# Recognition of the enamine deaminase RidA by a minibinder

The target was the enamine deaminase RidA, a YjgF/YER057c/UK114 family protein from Actinomycetes.

Target sequence: MSREIVAPPHMRDLVTGLRYAPAVRIGDELHVSGQVGRDERMAVVAGSLEDHIAAAFDNLGAVVAAAGGSLADVYELTTYHVDIAAQMPVFAAVKQRYFGDPATLPAWTAVGVTALASPDFLVEIAARAHLA

Starting binder sequence: SVPYYLRYFEELAREAERVPDDPTAHRMLLRFYRKAMRIAETTSDPAEAERRLKRLKAQFEQGYALYLRYVPEDRQ

Backbone model:
Amino acid sequence: MSREIVAPPHMRDLVTGLRYAPAVRIGDELHVSGQVGRDERMAVVAGSLEDHIAAAFDNLGAVVAAAGGSLADVYELTTYHVDIAAQMPVFAAVKQRYFGDPATLPAWTAVGVTALASPDFLVEIAARAHLA
Amino acid sequence: SVPYYLRYFEELAREAERVPDDPTAHRMLLRFYRKAMRIAETTSDPAEAERRLKRLKAQFEQGYALYLRYVPEDRQ
């Protein structure tokens, strides 16, 4: 099966400038690179932890939507957290807004990390979706 | 009602024809239309069909709202 690079419009420069795909589709499987708290202009969302986390989920949704799916198609999440003990209560509440339907809950692994690629990123959300 | 939800998804197929230069929107609109038609064809209990179509509508609306948020302004 051939692979397809999937990039919503606001992420097109990641492919050409940073040379990685926001997601790769192989057949019905979508592999989503870690999404961080950036807005539609790719600027860090710094106003509150809640808004920063929501921006990461919005970007995940945008990537899946660019492949023709919705968040209900996501079956696996791996999430990386700076200061996970302090972050997790807020993260879990925001996650409920995006993954609240019991019929389509993803598998989920959450881990704490010392740092992400920039000190401005507090969370990173990688995912897999099935697009049948 | 099942007829109400099927009319909703049939409009998605018509909307897909009105976005010729947006292959992502075209793909999503048709995908959800096709999933709705499959539910109608394969779910004999009308109450269960209605529940599945209602859920599908919510899934589409979430996904399409996120898609539209990142599309150029003239599409909103």
């Amino acid at each position: 099966m051939s692979r397809e690079i999937v990039a919503p419009p606001h992420m097109r420069d990641l492919v050409t400038g940073l040379r990685y795909a926001p997601a790769v589709r192989i057949g019905d499987e979508l592999h989503v690179s870690g999404q961080v708290g950036r807005d539609e202009r790719m600027a860090v969302v710094a106003g509150s932890l809640e808004d920063h986390i929501a921006a990461a989920f919005d970007n995940l949704g945008a990537v899946v939507a660019a492949a023709g799916g919705s968040l209900a198609d996501v079956y696996e999440l791996t999430t990386y957290h700076v200061d996970i003990a302090a972050q997790m209560p807020v993260f879990a509440a925001v996650k409920q807004r995006y993954f609240g339907d019991p019929a389509t809950l993803p598998a989920w692994t959450a881990v704490g990390v010392t740092a992400l690629a920039s000190p401005d990123f507090l969370v990173e959300i990688a995912a897999r979706a099935h697009l049948a | 009602s099942v007829p109400y939800y099927l009319r909703y998804f049939e409009e998605l197929a018509r909307e897909a024809e009105r976005v010729p230069d947006d292959p992502t929107a075209h793909r999503m609109l048709l995908r959800f239309y096709r999933k709705a038609m499959r539910i109608a064809e394969t779910t004999s209990d009308p109450a269960e069909a209605e529940r599945r179509l209602k859920r599908l509508k919510a899934q589409f609306e979430q996904g399409y709202a996120l898609y539209l948020r990142y599309v150029p302004e003239d599409r909103q």

Every structure and outcome described here was predicted by computation, and none was measured.

## The charged contacts of helices 2 and 3

The first round changed binder Arg31 to Tyr and Tyr70 to His, and was predicted to destabilize the complex greatly. In helix 2, Arg31 had formed a salt bridge with target Asp73 and hydrogen bonds to the target backbone at Gly68 and Ala132. In helix 3, Tyr70 had rested against target His10, Glu40 and Ala62. The variant could not be placed reliably. A neutral ring cannot replace a salt bridge, but either edit might have been responsible.

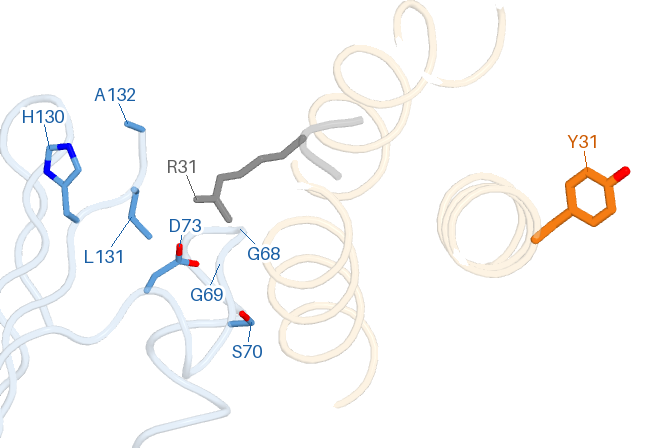
Binder Arg31 (gray) to Tyr (orange), overlaid on the earlier pose, with target residues including Gly68, Asp73 and Ala132 in blue. Dashes in these pictures mark polar contacts in a single prediction; the description keeps to bonds found in a majority of the models.

Round 2, binder Thr24 to Trp and Gln59 to Ser, was predicted to destabilize the complex relative to the starting design. Tryptophan kept threonine's contact with target Ala66 and added Ala67, whereas serine only grazed target Ala72, against which glutamine had packed. The shorter side chain may have cost more than the larger one gained.

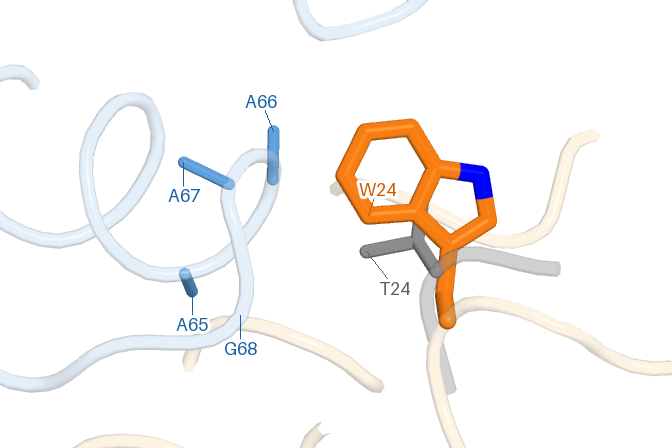
Binder Thr24 to Trp, beside target Ala66 and Ala67.

In round 3, binder Phe32 to Leu and Arg55 to Met were predicted to destabilize the complex severely. Phe32 had only brushed target Gly68 and Ser70, but Arg55 had paired with target Asp101. Methionine is long and flexible but uncharged, which suggested one cause, although no dependable binding geometry emerged.

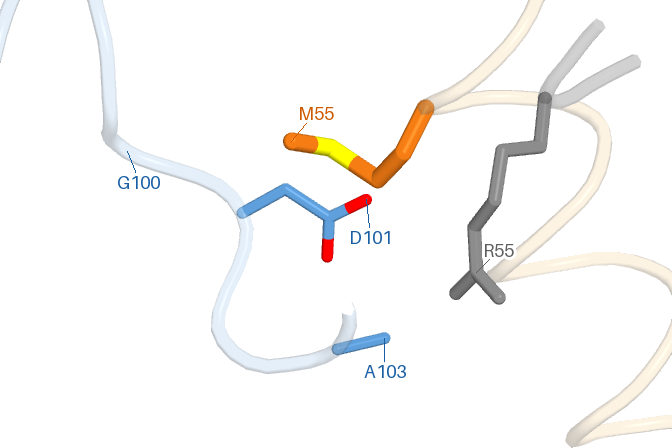
Binder Arg55 to Met, near target Asp101 and Ala103.

Binder Gln59 to Glu and Tyr70 to Asn, in round 4, were predicted to destabilize the complex. Glutamate preserved the packing against target Ala72. Asparagine hydrogen-bonded to target His10 and still touched Ala62, but lost Glu40, while binder Lys35 gained a salt bridge to target Asp73. The new polar contacts apparently did not offset the lost ring or the added negative charge.

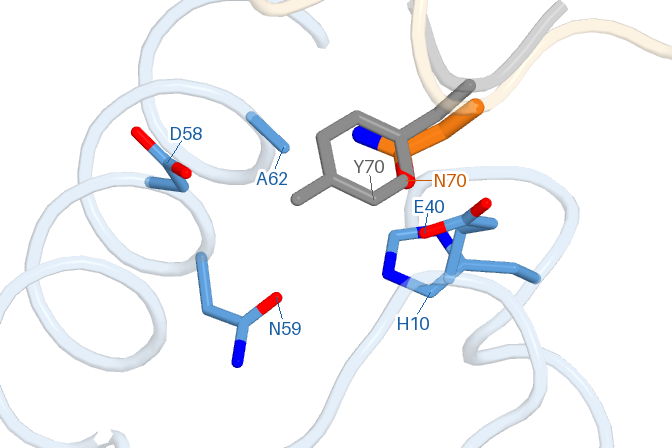
Binder Tyr70 to Asn, with target His10, Glu40 and Ala62.

Round 5 combined binder Arg27 to His with Tyr70 to Gln, and the predicted destabilization was large. Arg27 had formed a salt bridge with target Glu4, despite lying near the like-charged target Arg25. The variant's position was uncertain, but a shorter, mostly neutral histidine would be a poor partner for glutamate, and glutamine offered no aromatic face in place of tyrosine's.

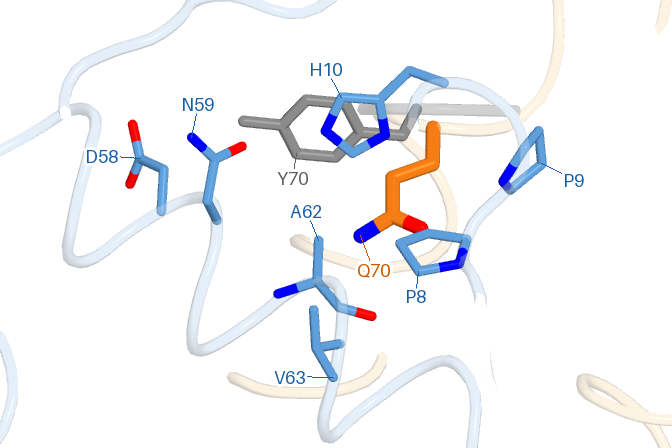
Binder Tyr70 to Gln, overlaid on the earlier pose near target His10, Asp58 and Ala62.

Changing binder Met28 to Gly and Arg31 to Ala in round 6 was predicted to destabilize the complex sharply. Met28 had covered target Ala65 and Gly68, close to Arg31's polar contacts. No reliable arrangement was found, plausibly because both side chains had been stripped away and glycine tends to loosen a helix.

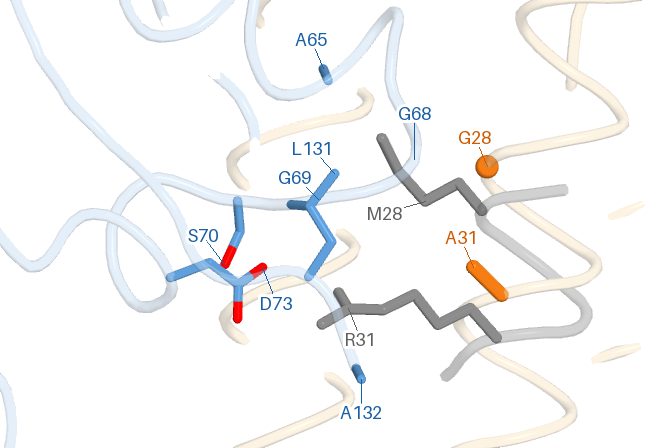
Binder Met28 to Gly and Arg31 to Ala, with target Ala65, Gly68 and Asp73.

## The end of helix 3 and target His10

In round 7, binder Gln62 to Lys and Tyr70 to Leu were predicted to destabilize the complex greatly, leaving the starting sequence as the best design so far. Gln62 had lain against target Leu71. A charge beside that nonpolar residue, or a branched side chain in place of the flat ring, might have fitted poorly, but the model was too uncertain to tell.

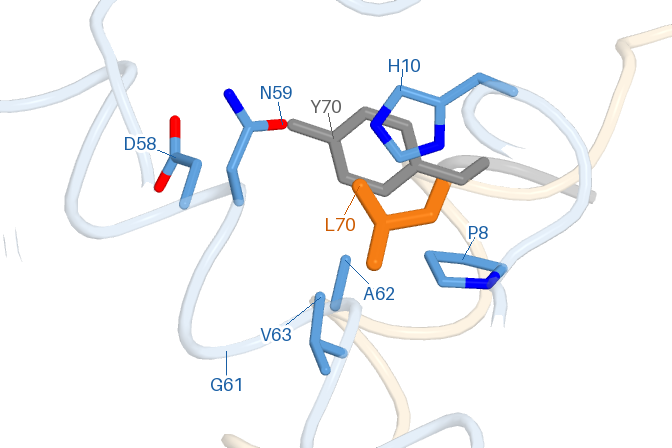
Binder Tyr70 to Leu, overlaid on the earlier pose near target His10, Asp58 and Ala62.

Round 8 changed binder Pro23 to Glu and Tyr70 to Phe, and was predicted to stabilize the complex. Both edits were carried forward. Phenylalanine kept the contacts with target His10, Glu40 and Ala62 and added Asp58, suggesting that the ring mattered and the hydroxyl was dispensable. Binder position 23 had no consistent target contact before or after, although replacing proline might have helped helix 2.

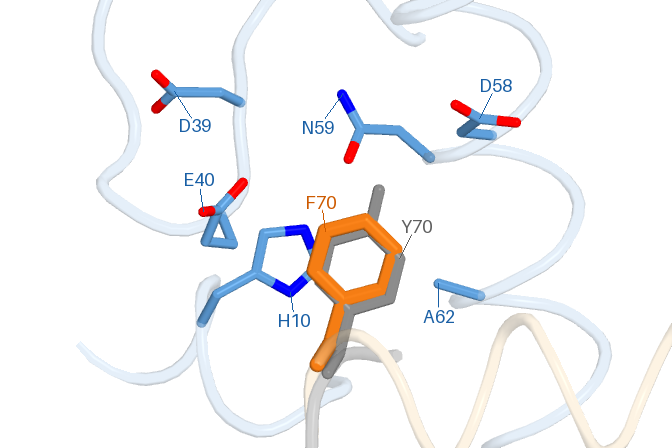
Binder Tyr70 to Phe, among target His10, Glu40, Asp58 and Ala62.

## The flanking salt bridges and the scaffold behind them

Binder Arg27 to Lys and Gln59 to Ile, in round 9, were predicted to destabilize the complex severely compared with the best design so far. Arg27 had engaged target Glu4 and Gly68, and Gln59 had met target Ala72. The variant had no trustworthy placement. Because lysine retained the charge, the loss probably reflected arginine's reach and shape, isoleucine's branching, or both.

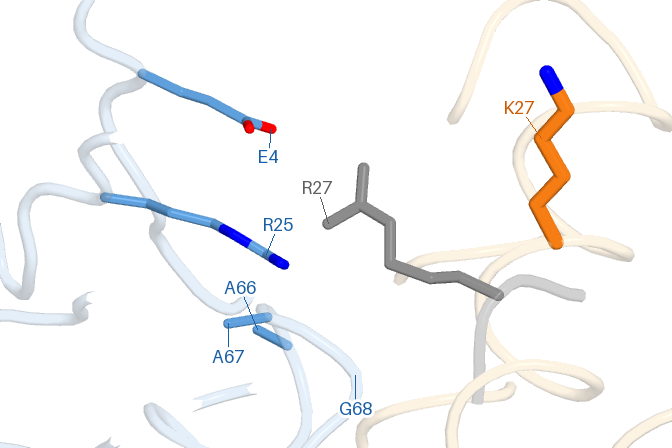
Binder Arg27 to Lys, near target Glu4, Arg25 and Gly68.

Round 10 introduced binder Arg69 to Thr and Pro72 to Ser, with a large predicted destabilization. Arg69 had formed a salt bridge with target Asp58, and Pro72, in the loop after helix 3, had lightly touched target Pro9. Neither replacement held a contact. The lost ion pair seemed the likelier cause, though serine could also have loosened the loop.

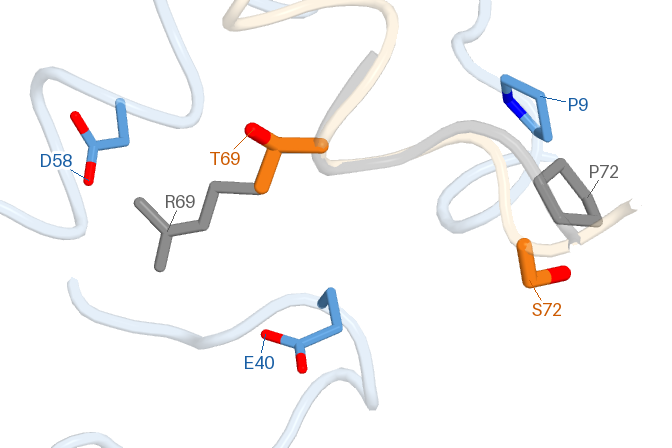
Binder Arg69 to Thr and Pro72 to Ser, with target Pro9, Glu40 and Asp58.

In round 11, binder Pro3 to Ala and Glu41 to Ala were predicted to stabilize the complex, and both were kept. Neither site, in helices 1 and 2 respectively, made lasting contact with the target. Binder Arg27 gained a hydrogen bond to the backbone of target Ala66 and no longer lay close to target Arg25 or Gly68, while binder Gln62 lost its packing against target Leu71. These mixed shifts did not clearly explain the gain; alanine's preference for helices may have contributed.

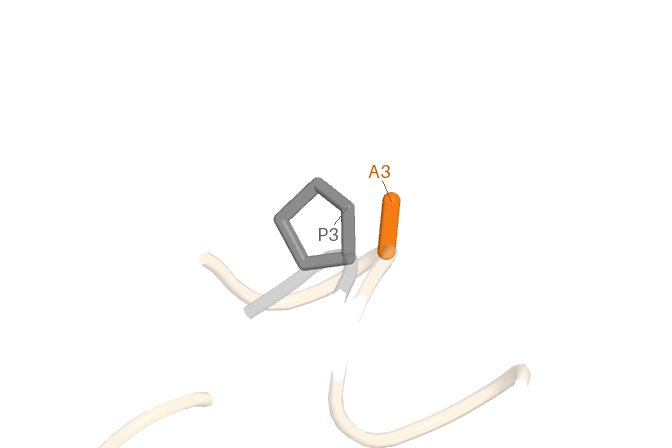
Binder Pro3 to Ala, with no target residue near enough to be drawn.

## Helix 2 and the target surface around Gly68

Binder Thr24 to Leu and Met28 to Trp, in round 12, were predicted to destabilize the complex greatly. Thr24 had sat against target Ala65 and Ala66, and Met28 against target Ala65 and Gly68. Such small residues let a helix approach closely, so the added bulk may have crowded the interface. The variant could not be positioned well enough to confirm this.

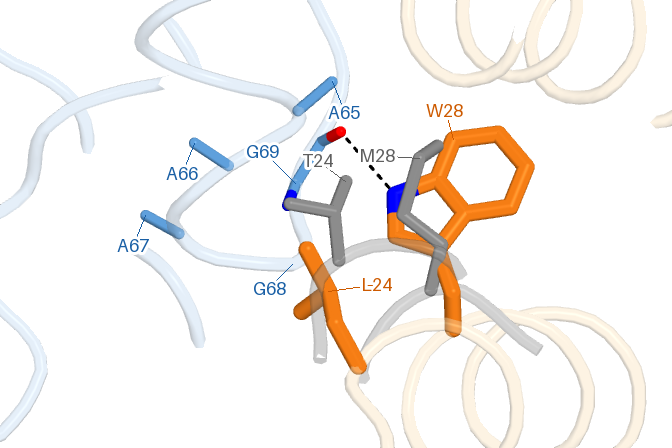
Binder Thr24 to Leu and Met28 to Trp, with target Ala65, Ala66 and Gly68.

A large destabilization was predicted for round 13, binder Met28 to Ile and Phe70 to Met. Isoleucine touched target Ala65 but no longer reached Gly68. Met70 kept most of the ring's partners and added a backbone hydrogen bond with target His10, but lost target Asn59. Binder Arg31 also traded packing against target Leu131 for Gly68. Side-chain shape seemed to matter, since both replacements were still nonpolar.

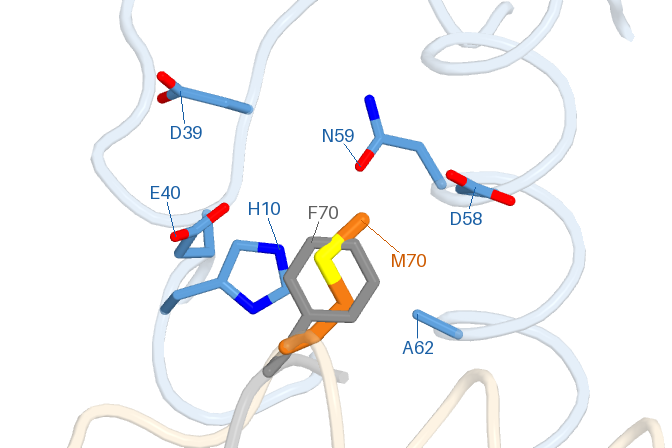
Binder Phe70 to Met, with target His10, Glu40, Asp58, Asn59 and Ala62.

Round 14 changed binder Arg31 to His and Arg55 to Ala, and was predicted to destabilize the complex sharply. Histidine still touched target Leu131 and hydrogen-bonded to Asp73, but the salt bridge and the bonds to the target backbone disappeared. Alanine scarcely reached target Asp101. A new salt bridge from binder Lys35 to target Asp73 apparently could not make up for the two arginines.

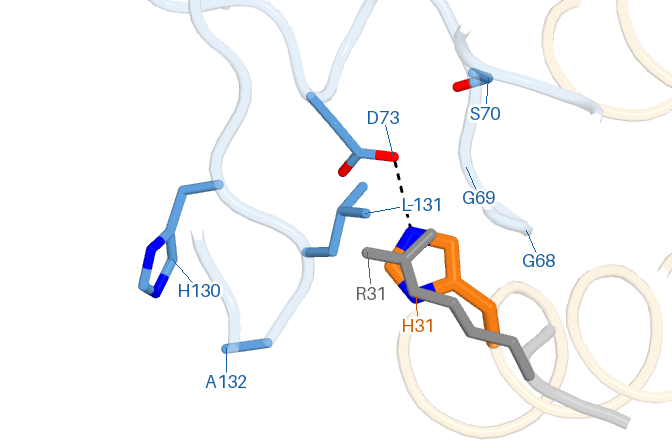
Binder Arg31 to His, beside target Asp73, Leu131 and Ala132.

In round 15, binder Phe32 to Met and Arg69 to Ile were predicted to destabilize the complex severely. In the best design so far, Phe32 lay against target Gly69 and Arg69 only skimmed target Asp58. These modest contacts did not explain so large an effect, and the variant gave no reliable geometry to examine.

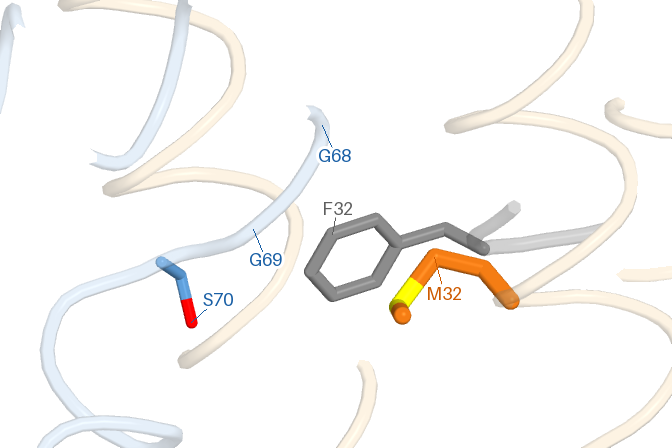
Binder Phe32 to Met, near target Gly68, Gly69 and Ser70.

## Helix 3 and the adjoining loop

Round 16 paired binder Leu30 to Glu with Phe70 to Tyr, and was predicted to destabilize the complex. Tyrosine retained target His10, Glu40 and Ala62 but lost Asp58 and Asn59, in keeping with the preference for phenylalanine suggested by round 8. Binder position 30 made no persistent target contact in either form, but a charge there could have disturbed the binder's fold.

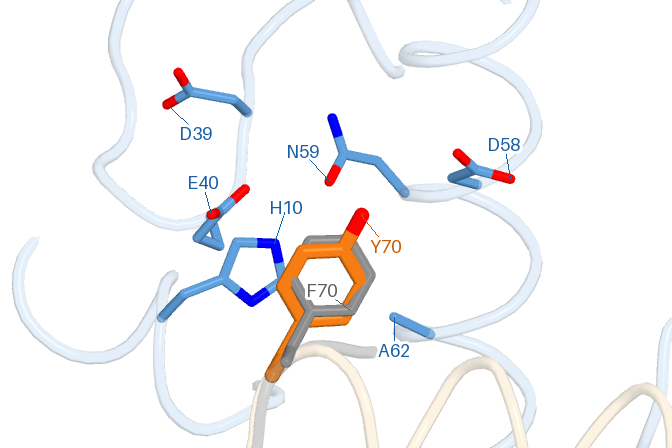
Binder Phe70 to Tyr, among target His10, Glu40, Asp58 and Ala62.

Binder Leu66 to Phe and Val71 to Ile, in round 17, were predicted to stabilize the complex, and both were retained. Phe66 kept leucine's contacts with target Asp58, Gly61 and Leu71 and also reached Tyr98. Where valine had made no consistent contact, Ile71 settled against target Pro8, Pro9 and Ala66. Binder Gln62 gained a hydrogen bond to the target backbone, while binder Arg27 and Arg31 each gave one up. Broader nonpolar packing from either or both edits probably explained the gain.

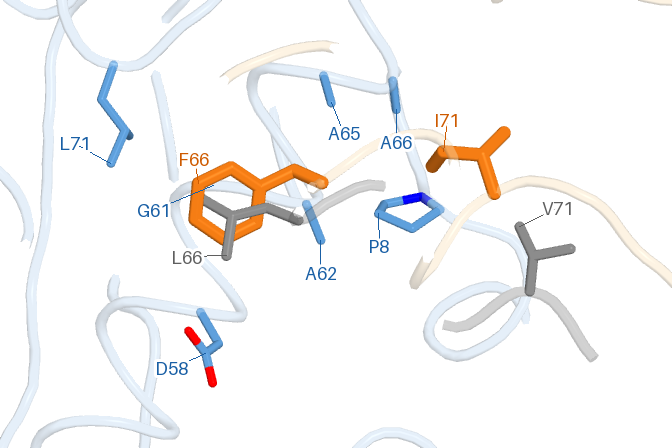
Binder Leu66 to Phe and Val71 to Ile, with target Pro8, Asp58, Gly61, Ala66 and Leu71.

## The interface as a whole

The best design overall came from round 17 and was predicted to form a far more stable complex than the starting binder. It carried Pro3 to Ala, Pro23 to Glu, Glu41 to Ala, Leu66 to Phe, Tyr70 to Phe and Val71 to Ile, and its interface was modelled with confidence.

Final binder sequence: SVAYYLRYFEELAREAERVPDDETAHRMLLRFYRKAMRIAATTSDPAEAERRLKRLKAQFEQGYAFYLRFIPEDRQ

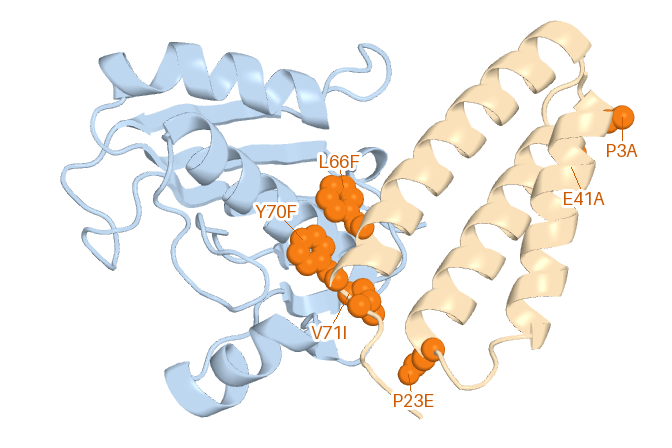
The final complex, with the target pale blue, the binder pale orange and the side chains that differ from the start as orange spheres.

The predictions favored long, positive side chains opposite the target's acidic residues. Binder Arg27 paired with target Glu4, Arg31 with target Asp73, Arg55 with target Asp101, and Arg69 with target Glu40 and Asp58. Binder Arg31 and Lys35 also hydrogen-bonded to the target's C-terminal backbone, and binder Glu73 paired with target Arg12.

For packing, they favored a modest threonine at binder position 24 and a flexible methionine at 28, facing the target's alanine and glycine surface. They also favored glutamines at binder positions 59 and 62, phenylalanines at 66 and 70, and isoleucine at 71 against the target's prolines.

They disfavored replacing the interface arginines, adding bulk at binder positions 24 and 28, shortening Met28, and giving up the rings at 32 and 70. Because every round combined two edits, each preference at a single position remained an inference.